Mutating a minibinder against a DUF302 domain-containing protein

The target is a DUF302 domain-containing protein from Chloroflexota.

Target sequence: MTRLHRYLARLQDTILSRQEVETKAIEIFDRSDKIGQTSEFYARLGFYDGSELQVMEKLMIERYILVKPRYVYHYQQADGSLVFRYDNAPHHPEIETYPHHKHIGAQVVAALPPDLSEVLREIDGILYPQR

Starting binder sequence: QDEEEAELIREVARFDRRAGSPRSRSMIRLVFQYFRIIQTNTENREFYIYLIRRILRYLARYLR

The two are predicted to dock like this:
């Protein structure tokens, strides 16, 4: 099993580990059959309150390591208003973690690149603030 | 191969009629996406068949 395919299997397990999360849409472009090609993963994940996480990941193998050169994790309320977005579009060179950053409403702040599990845990904290 | 896929599609259709939870609907949607990938990516067919069978084992356990 390739590193890409192990990662895709882990993404499936991560999403399906959460009983209340619904995959509204999913699309996978597997280009692992061609050297130097970028594979892509897209998903829309719905939550009980009508909020939604939109996921985009671009994945490739670089020197035997799986890397994620591009990503977007866009979490919005049911009405479409932004709660937060992690992405690495190179539009914020002033940010310490450039090109990686987080939008919180209208603000842009420094943020290390997350994985899907970390983003889902942040959403859990928003949905279930108890403790 | 075509017979294997046809058998899996029939099995998925049975679970699809019974999938009422968010997780089970996610499982069904993933399976249909994997079938779409297989149509155009024959080199990686065995991996996506493996993922489909893994999901169907979960569904058989939870939906009976």
């Amino acid at each position: 099993m390739t590193r890409l395919h192990r990662y895709l299997a882990r993404l499936q397990d991560t999403i399906l580990s959460r009983q209340e999360v619904e995959t509204k849409a999913i699309e996978i472009f597997d280009r692992s059959d061609k050297i130097g090609q970028t594979s892509e993963f897209y998903a829309r994940l719905g939550f009980y309150d009508g909020s939604e996480l939109q996921v985009m990941e671009k994945l490739m193998i670089e020197r035997y390591i799986l890397v994620k050169p591009r990503y977007v994790y866009h979490y919005q309320q049911a009405d479409g208003s932004l709660v937060f977005r992690y992405d690495n579009a190179p539009h914020h060179p002033e940010i310490e973690t450039y090109p990686h950053h987080k939008h919180i409403g209208a603000q842009v702040v420094a943020a290390l690149p997350p994985d899907l599990s970390e983003v889902l845990r942040e959403i859990d904290g928003i949905l279930y603030p108890q403790r | 191969q075509d017979e294997e896929e046809a058998e899996l599609i029939r099995e998925v259709a049975r679970f699809d009629r019974r999938a009422g939870s968010p997780r089970s609907r996610s499982m069904i949607r993933l399976v249909f996406q994997y079938f779409r990938i297989i149509q155009t990516n024959t080199e990686n067919r065995e991996f996506y068949i493996y993922l489909i069978r893994r999901i169907l084992r979960y569904l058989a356990r939870y939906l009976r």

All structures and outcomes here are computed by a structural model, so they are plausible but have not been verified by measurement.

Q: What is the predicted binding consequence of the binder mutation I55->A?

A: None, or close to it, so the starting design remains the reference, the best design so far. I55, on the binder's third helix, rests against target Q12, while the smaller alanine only grazes target Q12 and L16. Binder L51 and Y58 gain contacts with target Q12 and D13, which may offset losses along the second helix.

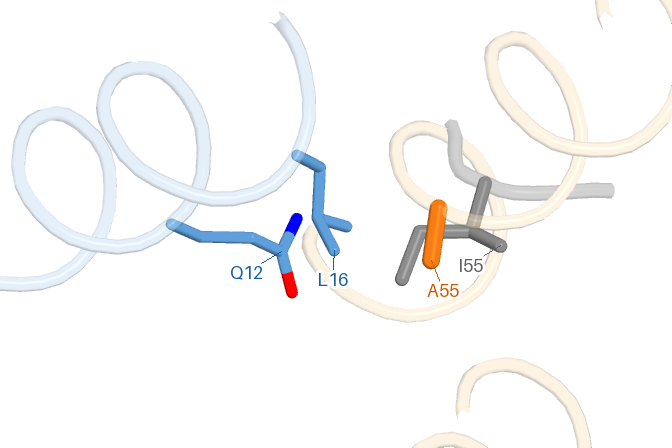
I55->A near target Q12 and L16, with the old side chain gray, the new one orange and target residues blue. Each close-up shows one of several predicted models, with close polar atoms joined by dashes; only those that persist from model to model count as bonds in the text.

Q: How does the Q33->K candidate compare with the reference in predicted affinity?

A: It outperforms the reference and takes its place. On the second helix, Q33 lies against target I26 and E27 and hydrogen bonds to the backbone of target I28. Lysine trades these contacts for a salt bridge with target E27. A positive charge probably suits this acidic spot on the target's strand better than a neutral amide does.

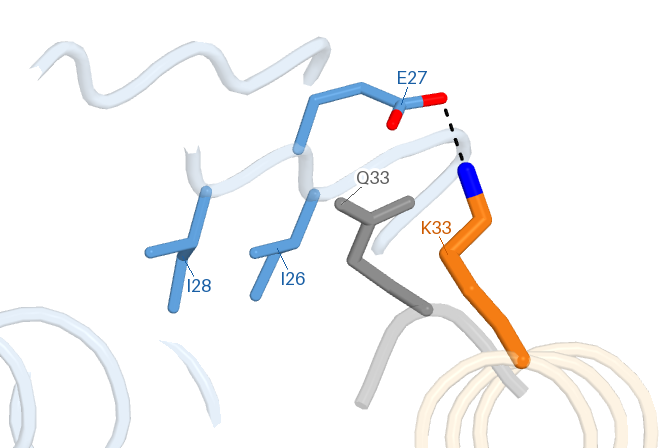
Q33->K with target I26, E27 and I28.

Q: Is R23->D/M27->V/R54->A predicted to be a stronger or weaker binder than the reference?

A: Much weaker, and the binder shifts on the target. Aspartate loses R23's hydrogen bond to the backbone of target L16, valine meets target T23 where M27 met L16, and alanine gives up R54's salt bridge with target D13. Any of these could contribute.

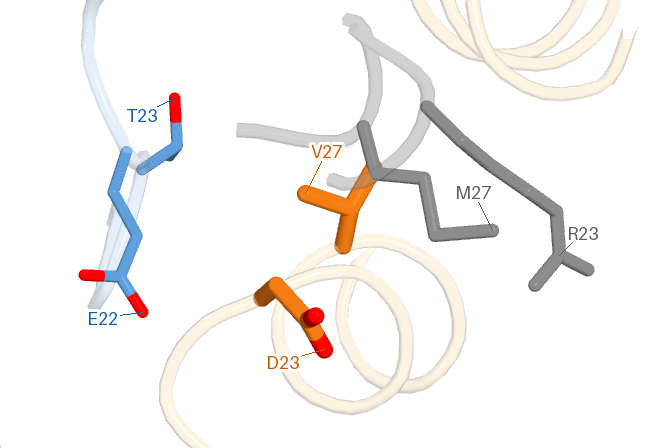
R23->D/M27->V near target E22 and T23, with the old binder laid onto the new pose.

Q: True or false: Y34->G/Y50->H/I55->V would boost predicted affinity.

A: False; it falls sharply, and the model cannot place the binder reliably. In the reference, Y34 hydrogen bonds to target Q12, Y50 covers target M1 and A9, and I55 meets target Q12 and L16. Since alanine is tolerated at 55, suspicion leans toward the tyrosine replacements, and glycine may also loosen the second helix.

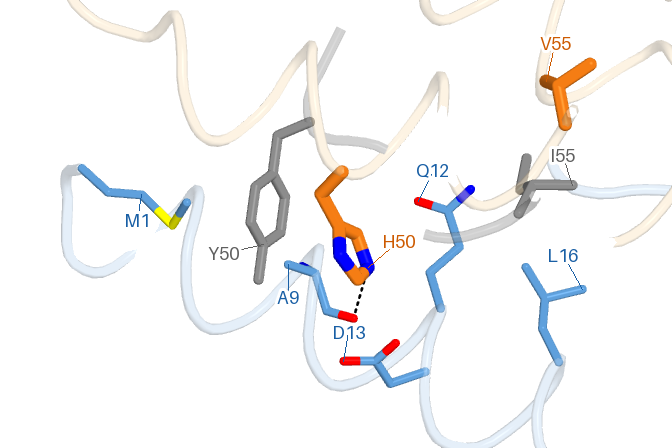
Y50->H/I55->V with target M1, A9, Q12, D13 and L16.

Q: Does L30->Y/E43->K/Y50->F reduce predicted binding?

A: Yes, greatly, and the contacts do not explain why. Tyrosine keeps L30's contact with target I26, adds a hydrogen bond to its backbone and reaches target T23. In the binder's loop, K43 turns a like-charge encounter with target D33 into a salt bridge, while F50 still covers target M1 and A9. Attractive contacts alone do not guarantee a better prediction.

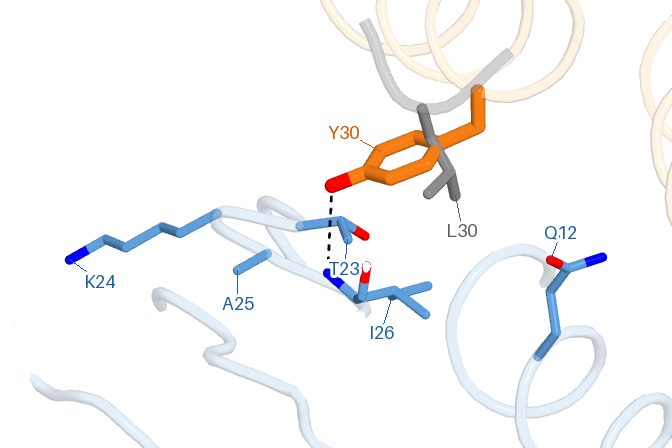
L30->Y with target Q12, T23, K24, A25 and I26.

Q: Tell me what S24->A/S26->G/K33->R does to predicted affinity.

A: It raises it, and this candidate becomes the reference. Arginine keeps the salt bridge with target E27 and also lies against that side chain. Position 24 has no lasting contact either way. Glycine loses S26's hydrogen bond to the backbone of target T23, but binder R29 now bonds there and pairs with target E22. The gain cannot be assigned to any one mutation.

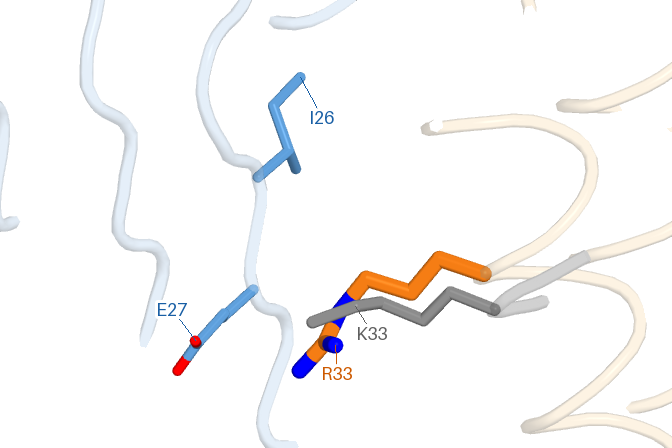
K33->R with target I26 and E27.

Q: What verdict describes the predicted binding consequence of P22->K?

A: Decline. P22, at the start of the second helix, sits against target E22. Lysine hardly reaches that glutamate despite its opposite charge, and binder R29 loses its own salt bridge to it. The rigid proline may help hold this end of the helix in position.

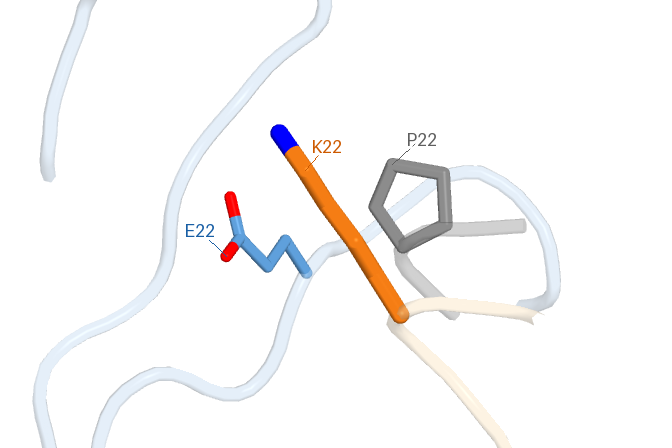
P22->K beside target E22.

Q: I would like to know how F47->L compares with the reference in predicted affinity.

A: It falls far short. F47, early in the third helix, rests on H5 and L8 of the target's helix, whereas leucine reaches only H5. Both side chains are hydrophobic, so the size and flat shape of the ring are probably what this patch needs.

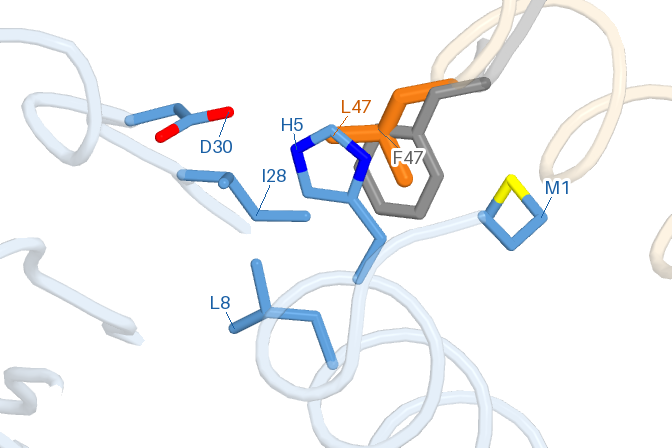
F47->L with target M1, H5, L8, I28 and D30.

Q: Is Y34->E/F47->Y/Y58->F expected to bind more strongly or more weakly than the reference?

A: Far more weakly, with no dependable placement on the target. Glutamate replaces the tyrosine that bonds to target Q12, position 47 gains a hydroxyl near target L8, and position 58 loses the hydroxyl that bonds to target D13. Their separate effects are unknown.

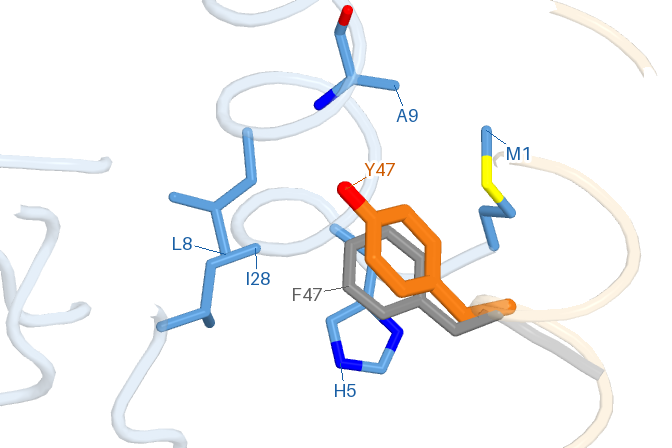
F47->Y with target M1, H5, L8, A9 and I28, the candidate laid onto the earlier design's pose.

Q: True or false: E3->P/T42->P/Y58->H would raise predicted affinity.

A: False; it stays about level, and the reference is unchanged. Positions 3, in the first helix, and 42, in a loop, make no lasting target contact before or after. Histidine reproduces Y58's hydrogen bond to target D13 and its packing against target D13, L16 and S17, so either polar ring seems to serve.

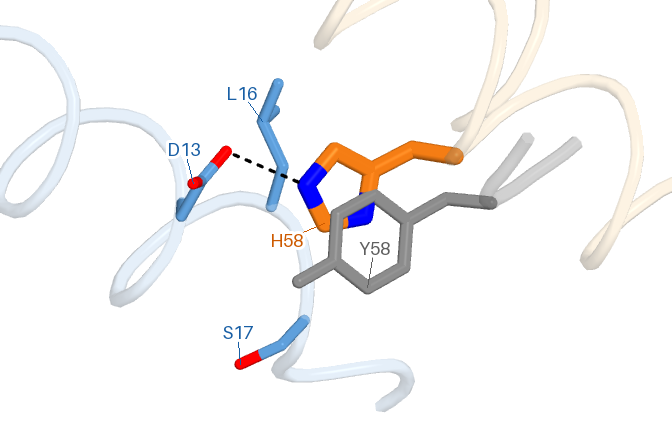
Y58->H with target D13, L16 and S17.

Q: Does P22->Y/G26->Q/F47->S reduce binding in the model?

A: Yes, severely. Tyrosine adds a hydrogen bond to target E22, but binder R29 loses its hold on target E22 and T23. Glutamine at 26, like glycine, only skims target T23. Serine at 47 keeps target H5 and loses L8, as leucine does, making it a likely contributor.

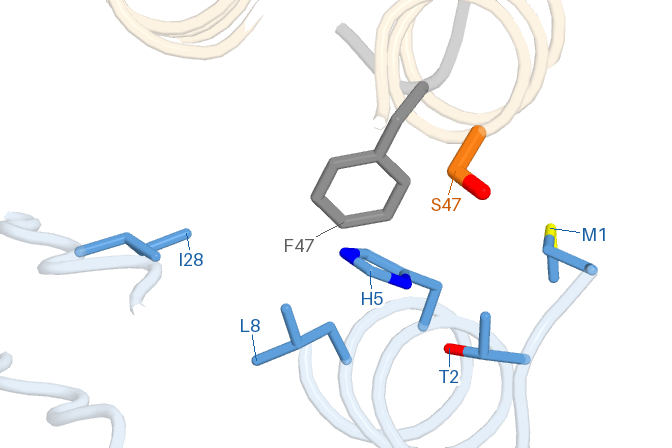
F47->S with target M1, T2, H5, L8 and I28.

Q: What does P22->M/R54->K/I55->F do to predicted affinity?

A: It lowers it a great deal. Lysine preserves R54's salt bridge with target D13, but methionine loses P22's contact with target E22, and phenylalanine keeps target L16 while losing Q12. Binder R23 and M27 also lose contacts with target L16. Crowding by the ring or the missing proline could be responsible.

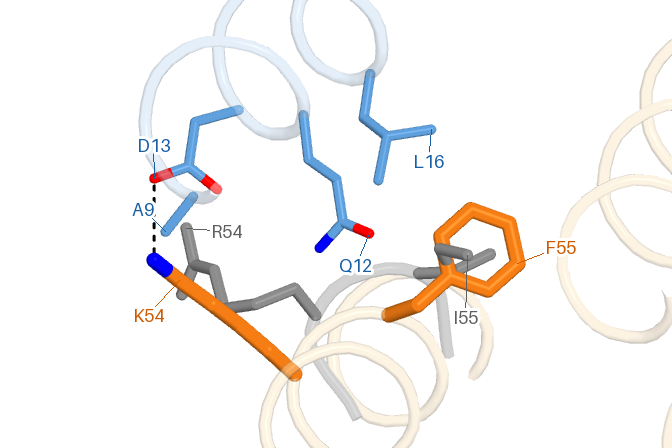
R54->K/I55->F with target A9, Q12, D13 and L16.

Q: Describe the predicted binding consequence of R29->Y/R33->E/F47->Q.

A: Decline, a steep one, and the model settles on no convincing arrangement. The mutations remove the arginines that pair with target E22 and E27, along with the ring on target H5 and L8. Glutamate at 33 would probably also repel target E27.

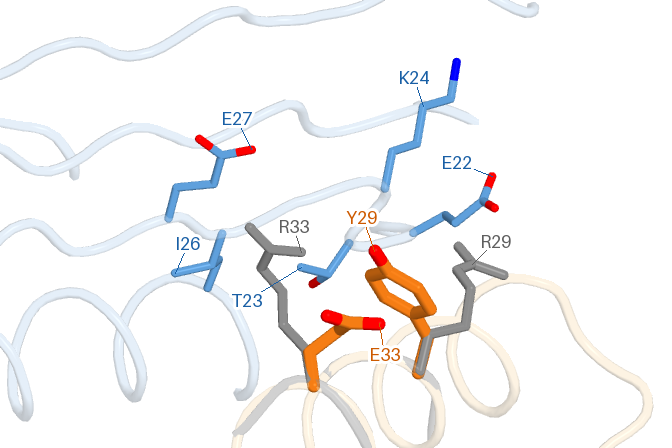
R29->Y/R33->E with target E22, T23, K24, I26 and E27, the candidate laid onto the earlier design's pose.

Q: How does R23->V/R29->Y/Y34->H measure up to the reference in predicted affinity?

A: It falls well short. Valine cannot make R23's side-chain hydrogen bonds to the backbone of target L16 and R18, and tyrosine loses R29's links to target E22 and T23. H34 keeps the bond to target Q12 and adds contact with target I28, so the other mutations are the likelier causes.

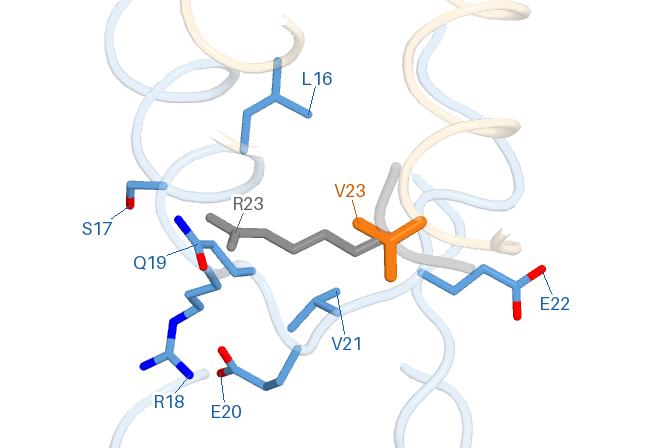
R23->V beside target L16, S17, R18, Q19, E20, V21 and E22.

Q: Is R23->H/R33->K/Y58->H a stronger or weaker binder than the reference, by prediction?

A: Stronger, and it becomes the reference. H23 keeps arginine's hydrogen bonds to the backbone of target L16 and R18, adds one to the backbone of target V21, and nestles against target L16 and Q19. K33 retains the salt bridge with target E27 and bonds to the backbone of target I26, while H58 preserves tyrosine's contacts. Histidine's fit into the target's loop is a plausible cause, though it is not isolated here.

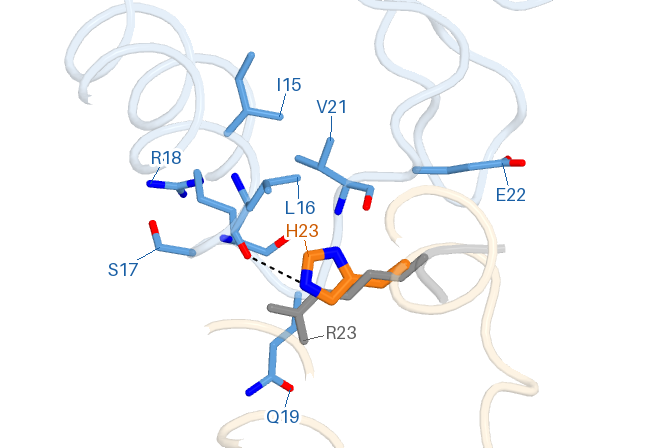
R23->H with target I15, L16, S17, R18, Q19, V21 and E22.

Q: True or false: M27->I/Y34->F/F47->L would improve predicted affinity.

A: False; it drops heavily. Isoleucine still meets target L16, as M27 does, but F34 lacks the hydroxyl that bonds to target Q12. L47 keeps target H5 and loses L8 and I28. That mutation is very costly alone in an earlier reference, so it may account for much of the drop.

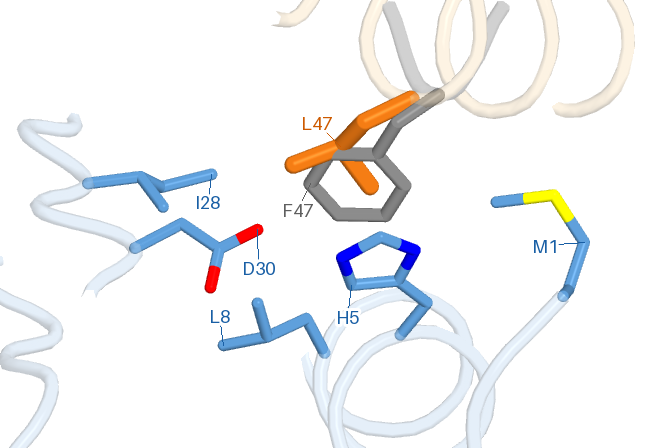
F47->L with target M1, H5, L8, I28 and D30.

Q: Does H23->G reduce predicted binding?

A: Yes, it reduces it. Glycine loses the hydrogen bonds to the backbone of target L16, R18 and V21, and merely brushes the loop. This single mutation supports the idea that the side chain at 23 helps anchor the binder, although glycine's flexibility may contribute too.

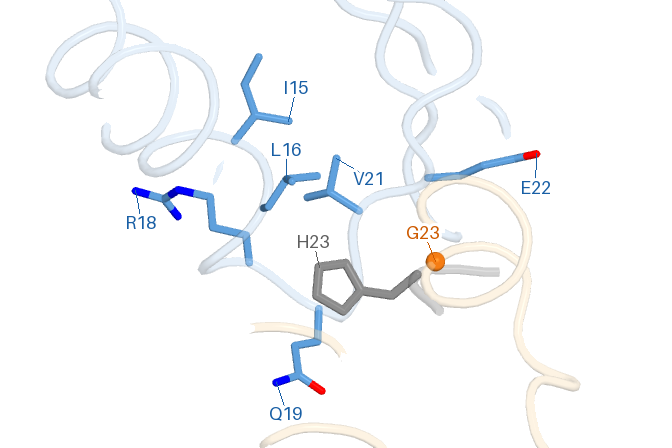
H23->G with target I15, L16, R18, Q19, V21 and E22.

Q: Tell me how E7->R/D16->A/M27->I changes predicted affinity.

A: It lowers it. Binder positions 7 and 16, on the first helix, have no lasting target contact before or after, and I27 still touches target L16. The mutated residues' contacts therefore offer little explanation. Binder H58 does lose target D13 and S17 while bonding to the backbone of target L16, which hints at an indirect effect.

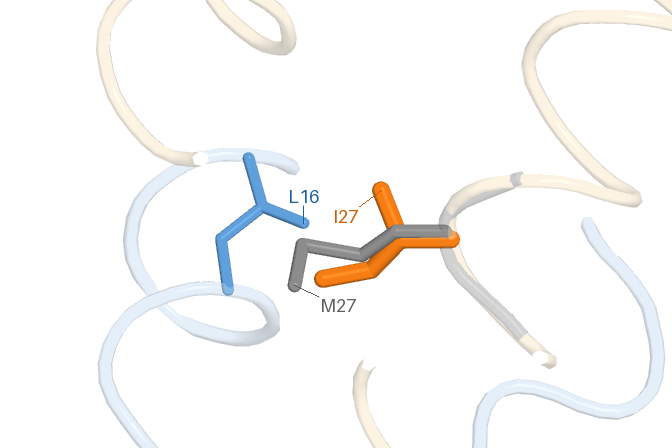
M27->I beside target L16.

Q: What is the expected binding consequence of H23->M/Y48->K/Y62->L?

A: Decline, and a large one. Methionine lies against target R18 and Q19 but cannot replace histidine's hydrogen bonds. Leucine loses Y62's contact with target Q19, while position 48 only grazes target I28 either way. A weakened grip on the target's loop is a reasonable inference.

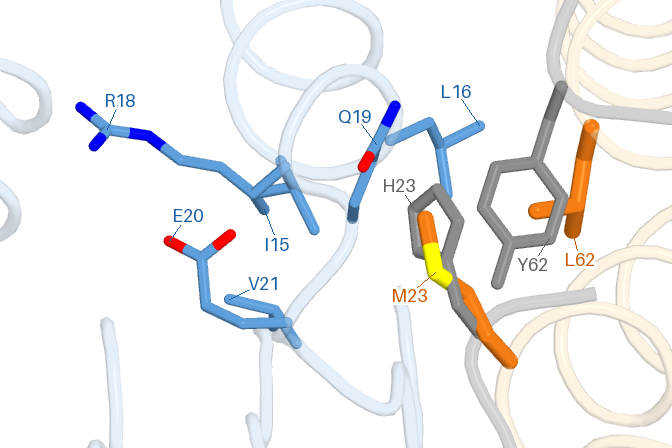
H23->M/Y62->L with target I15, L16, R18, Q19, E20 and V21.

The best design overall is the R23->H/R33->K/Y58->H candidate. Relative to the start it carries R23->H/S24->A/S26->G/Q33->K/Y58->H, and it is predicted to bind far better, with a confidently modelled interface.

Final binder sequence: QDEEEAELIREVARFDRRAGSPHARGMIRLVFKYFRIIQTNTENREFYIYLIRRILRHLARYLR

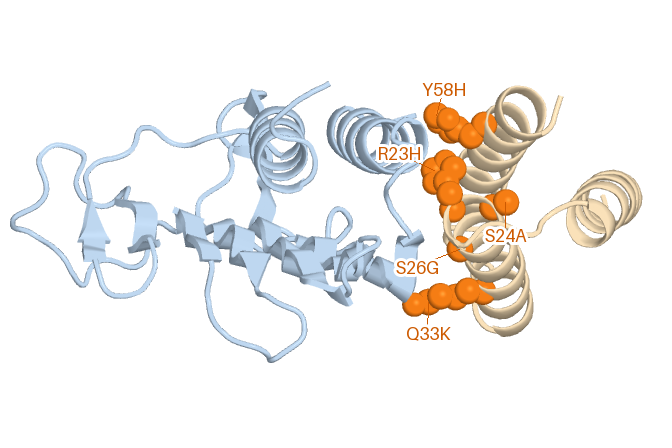
The final complex, with the target pale blue, the binder pale orange and side chains that differ from the start as orange spheres.

Against this target, the predictions favor phenylalanine at binder position 47, covering target H5, L8 and I28, and lysine or arginine at 33, facing target E27. At 23 they favor a side chain that hydrogen bonds to the backbone around target L16 to V21, with histidine in the best design. Proline at 22 does better than lysine, despite the nearby target E22. These positions have support from single mutations.

With less direct support, the predictions favor keeping R29 for target E22 and T23, Y34 for target Q12, and a positive residue at 54 and histidine or tyrosine at 58 for target D13. M27, L30, Y50, L51 and Y62 supply the surrounding packing, while 55 tolerates alanine. The changes to avoid are replacing the phenylalanine at 47, removing hydrogen bonding at 23, and probably giving up the positive charges that face the target's acidic residues.